# A Nanobody on a Helix-Turn-Helix Regulator: Mutations at the Interface

The target is a helix-turn-helix transcriptional regulator from Salinigranum.

Target sequence: MSTLDEYLRLLANVQRRRILQALADGGSVTVHDDDPTRHARLYHVHLPKLAAADLVDWDPVGGVAVPGPAFDDIVPLLDAIDQLSDES

Starting nanobody, numbered sequentially along the chain: QVQLVESGGGLVQAGGSLRLSCAASRSRIYRYTMGWYRQAPGKQRELVADITNSGSTNYADSVKGRFTIARDNAKNTAYLQMNSLKPEDTAVYYCNAIYSEGFESELWGQGTQVTVSS

Folding the sequences together gives this model.
Amino acid sequence: MSTLDEYLRLLANVQRRRILQALADGGSVTVHDDDPTRHARLYHVHLPKLAAADLVDWDPVGGVAVPGPAFDDIVPLLDAIDQLSDES
Amino acid sequence: QVQLVESGGGLVQAGGSLRLSCAASRSRIYRYTMGWYRQAPGKQRELVADITNSGSTNYADSVKGRFTIARDNAKNTAYLQMNSLKPEDTAVYYCNAIYSEGFESELWGQGTQVTVSS
Repeated sequence: MSTLDEYLRLLANVQRRRILQALADGGSVTVHDDDPTRHARLYHVHLPKLAAADLVDWDPVGGVAVPGPAFDDIVPLLDAIDQLSDES
Repeated sequence: QVQLVESGGGLVQAGGSLRLSCAASRSRIYRYTMGWYRQAPGKQRELVADITNSGSTNYADSVKGRFTIARDNAKNTAYLQMNSLKPEDTAVYYCNAIYSEGFESELWGQGTQVTVSS
């Protein structure tokens, strides 16, 4: 599987897109969701998937993510998504 | 990174008006709650007003009836209309933007000085 294919697969999920977009905007996110199902998915599925791809540095003890070593690689794809979507 | 750039501050006589603007460099800002905080010398930063992504507003008691917050998502801009200004409104005014759906992320502007002379 190519790196581009992996990035496109990761970007196919709205929660992962929102995390990456917020990191591009402000440089860090803190996981906090009133819906316990969404919270568990962010904590145990989405952030670990992004961390495994080196897109985020995820601290599950503090609940904080920052851009990882590969983050700059996905920025052009995020920018392309912004240009294609009026609702984004 | 997104930048928040404040403008519209300055020196104004008591009873006068100013309109502050906070322009964001990216179109995604429509998802954020945007707000204005102020900090006078020797005081803690305090919330002045905020407006959620759905348009709900909140004001500090000290500014209710005199200040109005608004947003224009097409321009990625939030506004603070400040009427009936008093010397006690003198402060550095900071724009911020907060995303809070599933996670929290926060952006701050550099601040703009508002000085109200008696």

The structures and binding effects described here are all inferred by computation; none has been observed in an experiment.

## Trial 1: R31Q + G102S

The first trial changes R31, in the nanobody's CDR1, to glutamine and G102, in its CDR3, to serine. Predicted binding is sharply reduced, and the starting design remains the reference. In that design, R31 lies along the target's R18, a residue of like charge, and hydrogen-bonds to the target's Q21. G102 pairs backbone to backbone with H32, in a target loop. With both mutations, the model no longer settles on a dependable placement, so there are no new contacts to compare. Replacing R31 does remove an awkward pairing of two positive charges, but any benefit is not visible in the result. The two changes were made together, so neither can be held responsible.

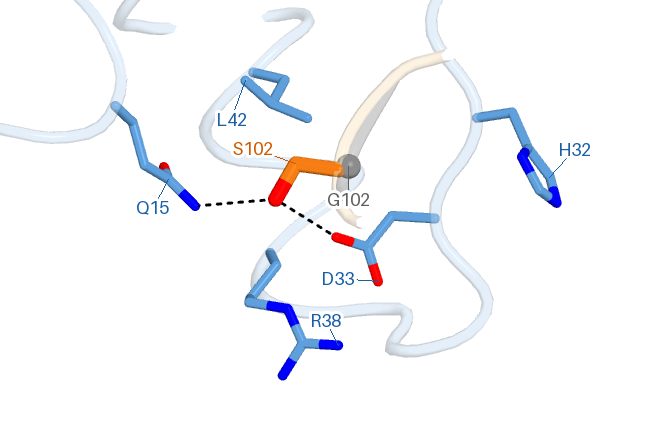
Close-up of G102S, with the old side chain in gray, the new one in orange and target residues Q15, H32, D33, R38 and L42 in blue. Each close-up shows one of several predicted models, with close polar atoms joined by dashes; the text goes by what most predictions agree on, which may be fewer bonds.

## Trial 2: R31H + Y32F

Two neighbors in CDR1 change here: R31 to histidine and Y32 to phenylalanine. The pair is expected to be a much weaker binder, and the reference stands. Y32 both hydrogen-bonds to and packs against D25, an acidic residue in a target helix, while R31 keeps the contacts with R18 and Q21 described above. The variant's position on the target is not predicted reliably. Phenylalanine keeps the aromatic ring but has no hydroxyl, so the loss of tyrosine's polar group beside D25 may contribute. The histidine arrives at the same time, and the trial cannot separate the two.

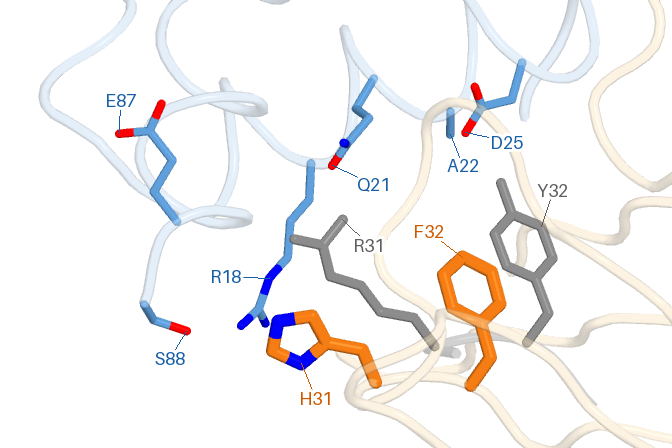
Close-up of R31H and Y32F near target residues R18, Q21, A22 and D25.

## Trial 3: R28V

This single mutation replaces R28, in CDR1, with valine. Predicted binding is improved, and the R28V design becomes the new reference. The gain comes despite an apparent sacrifice: R28 had formed salt bridges with the target's helical D25 and D82 and packed against Q21 and D82, whereas V28 only brushes the two aspartates. Nearby binder residues take up new contacts. R26 forms a salt bridge with D25, Y30 hydrogen-bonds to D82, and Q1 packs against D25. The close approach of binder R31 to target R18 also disappears, as does a hydrogen bond from the S105 side chain to the backbone of S28. One plausible reading is that removing one positive charge from a crowded group leaves the acidic patch to the remaining arginines.

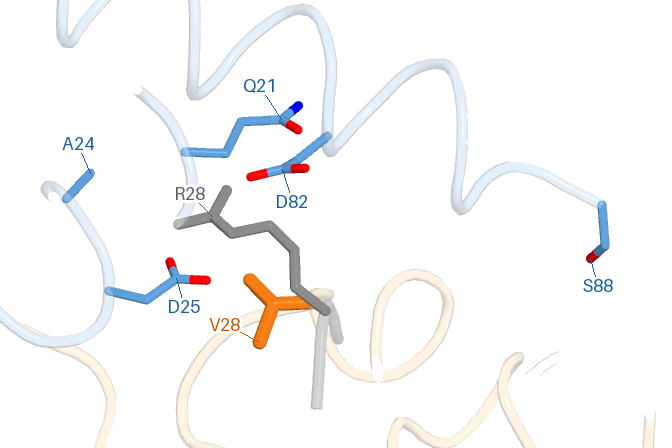
Close-up of R28V beside target residues Q21, A24, D25 and D82.

## Trial 4: Y99K + L107I

Both mutations are in CDR3: Y99 becomes lysine and L107 becomes isoleucine. The double mutant is far inferior by the score, so the reference keeps Y99 and L107. Y99 had packed on target R18, and L107 on target D25. The model offers no trustworthy arrangement for the variant. Lysine would bring a positive charge toward the already positive R18, which may be unfavorable. Isoleucine is a much subtler change, similar to leucine in size and polarity, but the trial does not show that it is harmless.

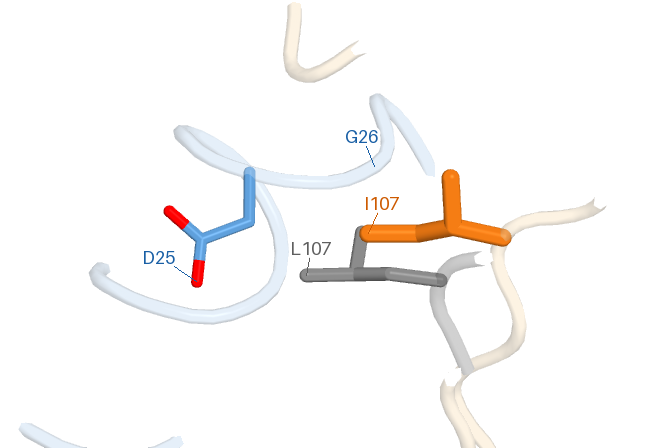
Close-up of L107I, with target residues D25 and G26.

## Trial 5: Y32P

Y32 in CDR1 is replaced by proline, with no other change. Predicted binding is greatly reduced, and Y32 stays in the reference. Before the mutation, this tyrosine hydrogen-bonds to target D25. Proline has neither an aromatic ring nor a hydroxyl group, so it cannot replace that interaction through its side chain, which probably accounts for part of the loss. The model gives no reliable pose for the variant. Because nothing else was altered, the penalty belongs to this substitution.

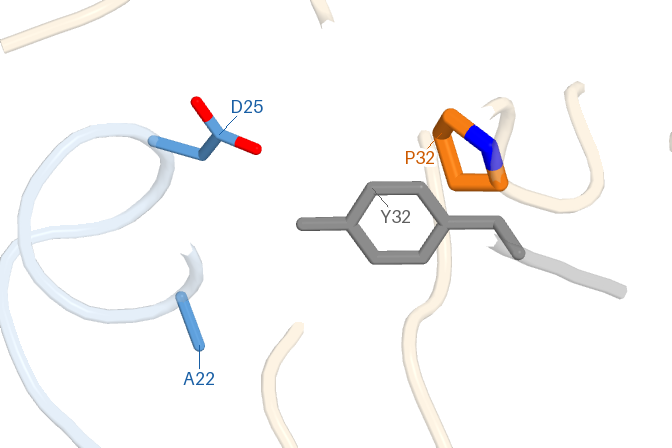
Close-up of Y32P, with target residues A22 and D25.

## Trial 6: Y30F + F103Y

Here a hydroxyl group is removed at one position and added at another: Y30 in CDR1 becomes phenylalanine, and F103 in CDR3 becomes tyrosine. The result is expected to be a far weaker binder, and neither mutation is carried forward. In the reference, Y30 hydrogen-bonds to D82 and packs against D82 and S85 on the target. F103 sits against R18, I19, A22, V29 and V31, a largely apolar surface. The placement of the variant is too uncertain to interpret. The combined loss is consistent with a polar group being useful beside D82 and unwelcome among the valines, though the trial does not isolate either effect.

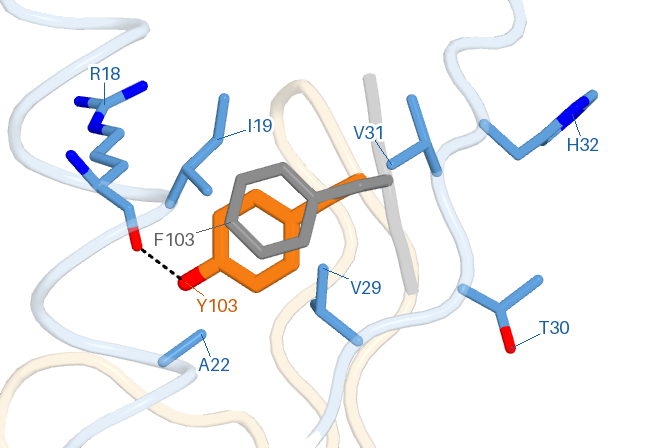
Close-up of F103Y, surrounded by target residues R18, I19, A22, V29 and V31.

## Trial 7: R26H + R31N + L107T

Three binder residues change together: R26 to histidine and R31 to asparagine in CDR1, and L107 to threonine in CDR3. By the score, the triple mutant is far inferior to the reference, which is retained. In the reference, R26 forms salt bridges with target residues D25, D79 and D82. R31 forms them with D25 and D82 while also packing on R18 and Q21, and L107 packs against D25. No dependable complex is predicted after the changes. The loss of positive charge opposite several aspartates is a likely contributor, but the share due to each mutation is unknown.

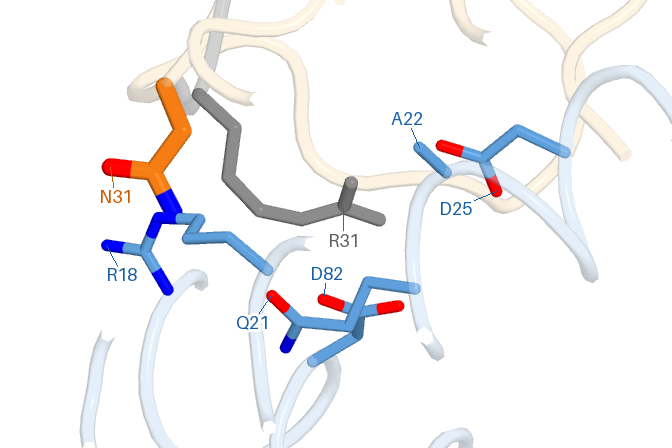
Close-up of R31N, laid onto the earlier design's pose, with target residues R18, Q21, A22, D25 and D82.

## Trial 8: E104T + L107F

In CDR3, E104 becomes threonine and L107 becomes phenylalanine. The pair is superior by the score, and both mutations enter the reference. Position 104 keeps its backbone-to-backbone hydrogen bond with T30 in a target strand. Its former packing against H32 gives way to a hydrogen bond with that same residue. The larger F107 still packs on D25 and now reaches G26 as well. Elsewhere, Y32 gains packing on D25, while Q1 loses contact with D25 and G26, and R26 loses its salt bridge with D79. The compact, polar threonine appears compatible with this edge of the target, but the improvement belongs to the pair.

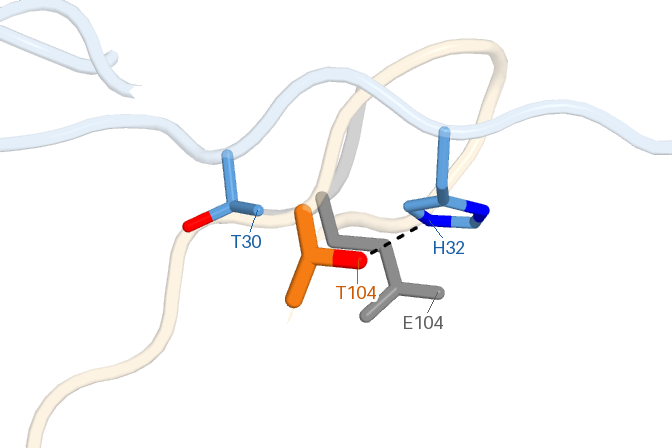
Close-up of E104T, with target residues T30 and H32.

## Trial 9: Y99I

Y99 in CDR3 is changed to isoleucine on its own. Predicted binding is reduced, though not as drastically as in the trials where the pose is lost, and the reference keeps tyrosine. Y99 had only a marginal contact with target R18, and I99 has no steady contact with the target at all. The binder's E101 also loses a salt bridge with target R38, while Y30 gains packing on S85. The lost charge pairing may explain some of the decline, since the direct change at position 99 is small.

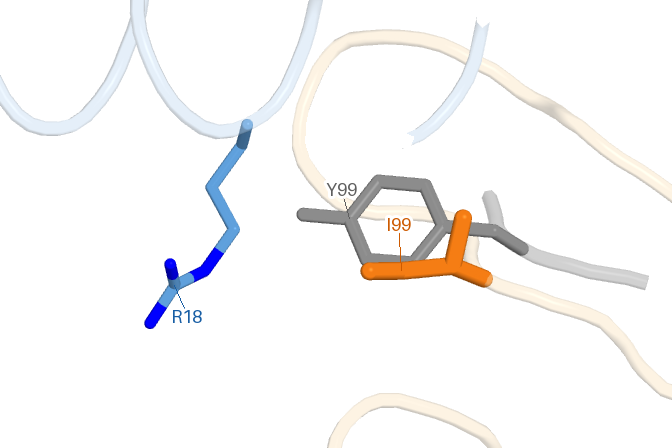
Close-up of Y99I near target residue R18.

## Trial 10: G102W + S105W

Two small CDR3 residues, G102 and S105, both become tryptophan. The variant is expected to be a weaker binder, and the reference remains as it was. This happens even though both new side chains make contact: W102 packs against V14, Q15, R18, R38 and L42, and W105 against A22, G26, S28 and V29. In exchange, the backbone pairing between position 102 and target H32 is lost, along with the salt bridge from binder E101 to target R38. F107 also gives up its packing on D25 and G26. Two bulky rings may be more than this region can accommodate without displacing useful neighbors.

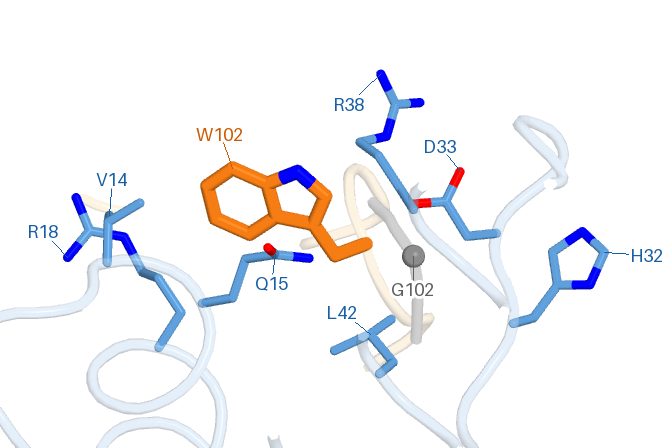
Close-up of G102W among target residues V14, Q15, R18, R38 and L42.

## Trial 11: S27K + Y32T

Both mutations fall in CDR1, with S27 becoming lysine and Y32 becoming threonine. Predicted binding drops severely, and the reference is unchanged. S27 has no lasting contact with the target beforehand, whereas Y32 hydrogen-bonds to and packs on D25. The model finds no convincing bound arrangement for the variant. Threonine retains a hydroxyl but not the aromatic ring, so reduced packing against D25 is a reasonable suspect. The lysine's contribution cannot be separated from it.

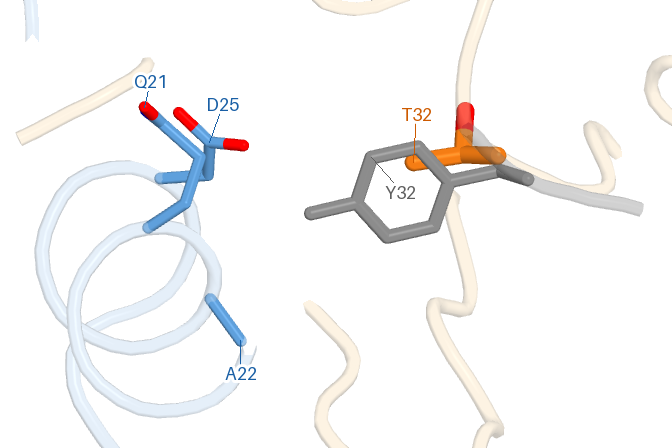
Close-up of Y32T, with target residues Q21, A22 and D25.

## Trial 12: Y32S + G102E

Y32 in CDR1 becomes serine, and G102 in CDR3 becomes glutamate. This combination is far inferior by the score, and it is not adopted. The reference relies on Y32 for a hydrogen bond and packing at D25, and on the backbone of G102 for pairing with H32. Once both residues are changed, the predicted pose cannot be trusted. Like threonine, serine offers a hydroxyl without a ring, so lost aromatic packing may again matter. Whether glutamate at position 102 does harm of its own remains open.

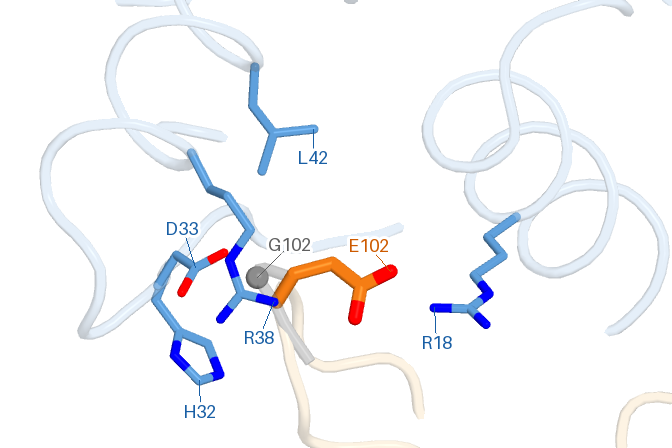
Close-up of G102E, with target residues R18, H32, D33, R38 and L42.

## Trial 13: I98L + G102W + S105A

Three CDR3 mutations are made together: I98 to leucine, G102 to tryptophan and S105 to alanine. Predicted binding is improved, and all three join the reference. W102 packs on the target's Q15, R38, R41 and L42, though position 102 again loses its backbone pairing with H32 and E101 its salt bridge with R38. A105 makes only light contact with A22, S28 and V29, and position 98 has no steady contact before or after. Y99 gains packing on R18. Trial 10 also introduced W102, but beside a second tryptophan. A small residue at 105 may leave more room for it, although I98L differs between the trials too.

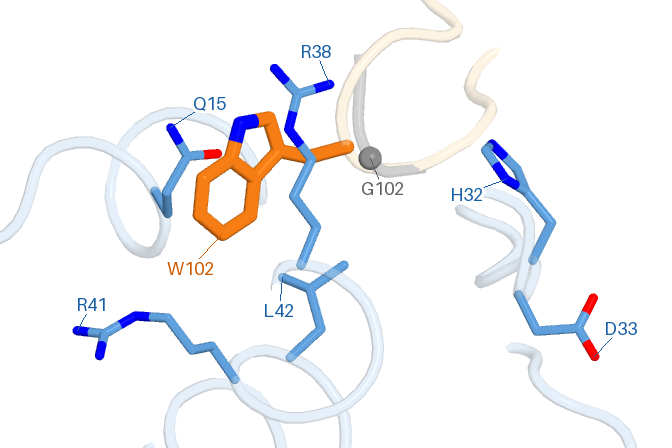
Close-up of G102W, with target residues Q15, R38, R41 and L42.

## Trial 14: Y99I + F107L

In CDR3, Y99 becomes isoleucine, and F107 returns to the leucine found in the starting design. The double mutant is expected to be a stronger binder and becomes the reference. The direct contacts actually shrink: I99 only grazes target R18, and L107 packs on D25 but no longer on G26. Other binder residues gain, with E101 forming a salt bridge to R18, S27 packing on D86 and Y30 on S85. W102 loses contact with R38, and F103 with A22. The new pairing of opposite charges at R18 may help. Y99I alone scored worse in Trial 9, but against a different CDR3 background, so its effect seems to depend on its surroundings.

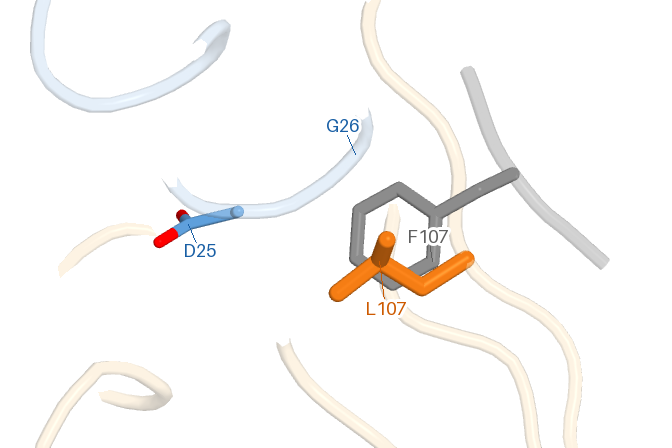
Close-up of F107L, with target residues D25 and G26.

## Trial 15: F103R

F103, in CDR3, is replaced by arginine as a single change. Predicted binding is strongly reduced, and phenylalanine is kept. F103 had packed on target R18 and on the strand residues V29 and V31, whereas R103 barely reaches D34. W102 gains packing on V29, and the T104 side chain gains a hydrogen bond to the backbone of T30. Against this, V28 and Y32 lose their packing on D25, and W102 loses Q15. A charged side chain is poorly suited to the valines, and its positive charge is also unlikely to favor a place near R18.

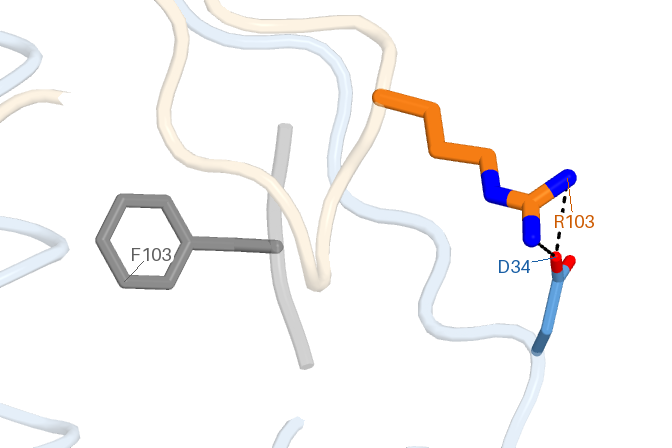
Close-up of F103R, with the old binder laid onto the new pose and target residue D34 shown.

## Trial 16: R31I + E106P

R31 in CDR1 becomes isoleucine, and E106 in CDR3 becomes proline. The pair is far inferior by the score, leaving the reference intact. R31 forms salt bridges with target residues D25 and D82 and packs on Q21, while E106 has no steady contact with the target. The model cannot place the variant with any assurance. Isoleucine cannot form those salt bridges, which probably hurts, but the effect of proline at 106 is not known separately.

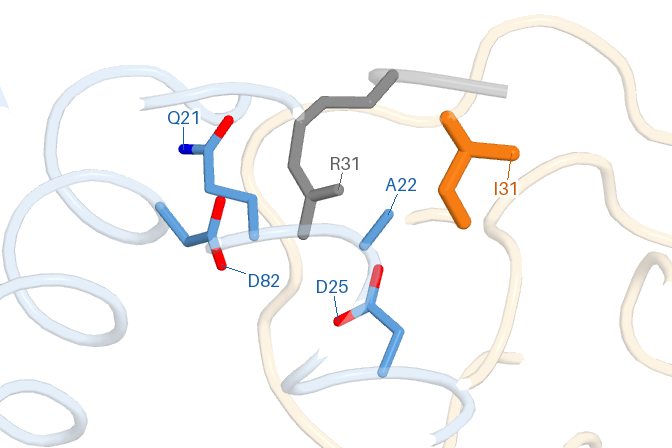
Close-up of R31I, laid onto the earlier design's pose, with target residues Q21, A22, D25 and D82.

## The Resulting Design

The best design is the one reached in Trial 14. It differs from the starting nanobody by R28V + I98L + Y99I + G102W + E104T + S105A, and its predicted binding is far superior to the start's.

Final nanobody sequence: QVQLVESGGGLVQAGGSLRLSCAASRSVIYRYTMGWYRQAPGKQRELVADITNSGSTNYADSVKGRFTIARDNAKNTAYLQMNSLKPEDTAVYYCNALISEWFTAELWGQGTQVTVSS

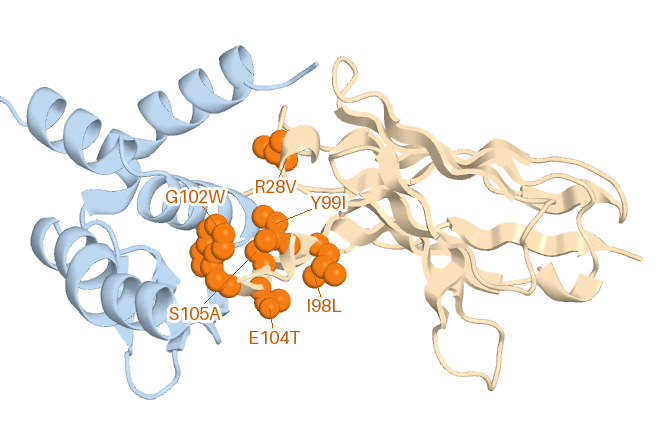
The whole final complex, with the target in pale blue, the binder in pale orange and the side chains that differ from the start as orange spheres.

## What This Target Wants from a Binder

The predictions favor a binder that meets two different surfaces: an acidic one formed by helical residues such as D25 and D82, and a more apolar one that includes V29 and V31.

CDR1 serves the acidic surface. Tyrosine is favored at position 32, where it hydrogen-bonds to and packs on D25. Phenylalanine, proline, threonine and serine all accompany large predicted losses, though only proline was tested alone. Arginine is favored at 31, with glutamine, histidine, asparagine and isoleucine all failing in combinations. Y30 also looks valuable beside D82, on the evidence of one double mutant. More positive charge is not automatically better, since replacing R28 with valine improves the prediction.

In CDR3, position 103 calls for a large, apolar aromatic side chain. Arginine alone is strongly unfavorable there, and tyrosine appears only in a losing pair. Threonine suits position 104 within a winning pair, keeping the backbone pairing with T30 and adding a hydrogen bond to H32. Tryptophan at 102 can pack around Q15 and L42, but its value seems to depend on context: it wins beside alanine at 105 and loses beside another tryptophan.

At position 107, leucine and phenylalanine both occur in improved designs, while isoleucine and threonine occur only in losing combinations. Position 99 is also sensitive to context, with isoleucine losing in one background and forming part of a winning pair in another.

Overall, the predictions advise against removing the CDR1 contacts to the aspartates, placing charge at 103, or crowding CDR3 with bulky side chains. They also suggest judging a mutation by what its neighbors gain or lose, as well as by its own contacts.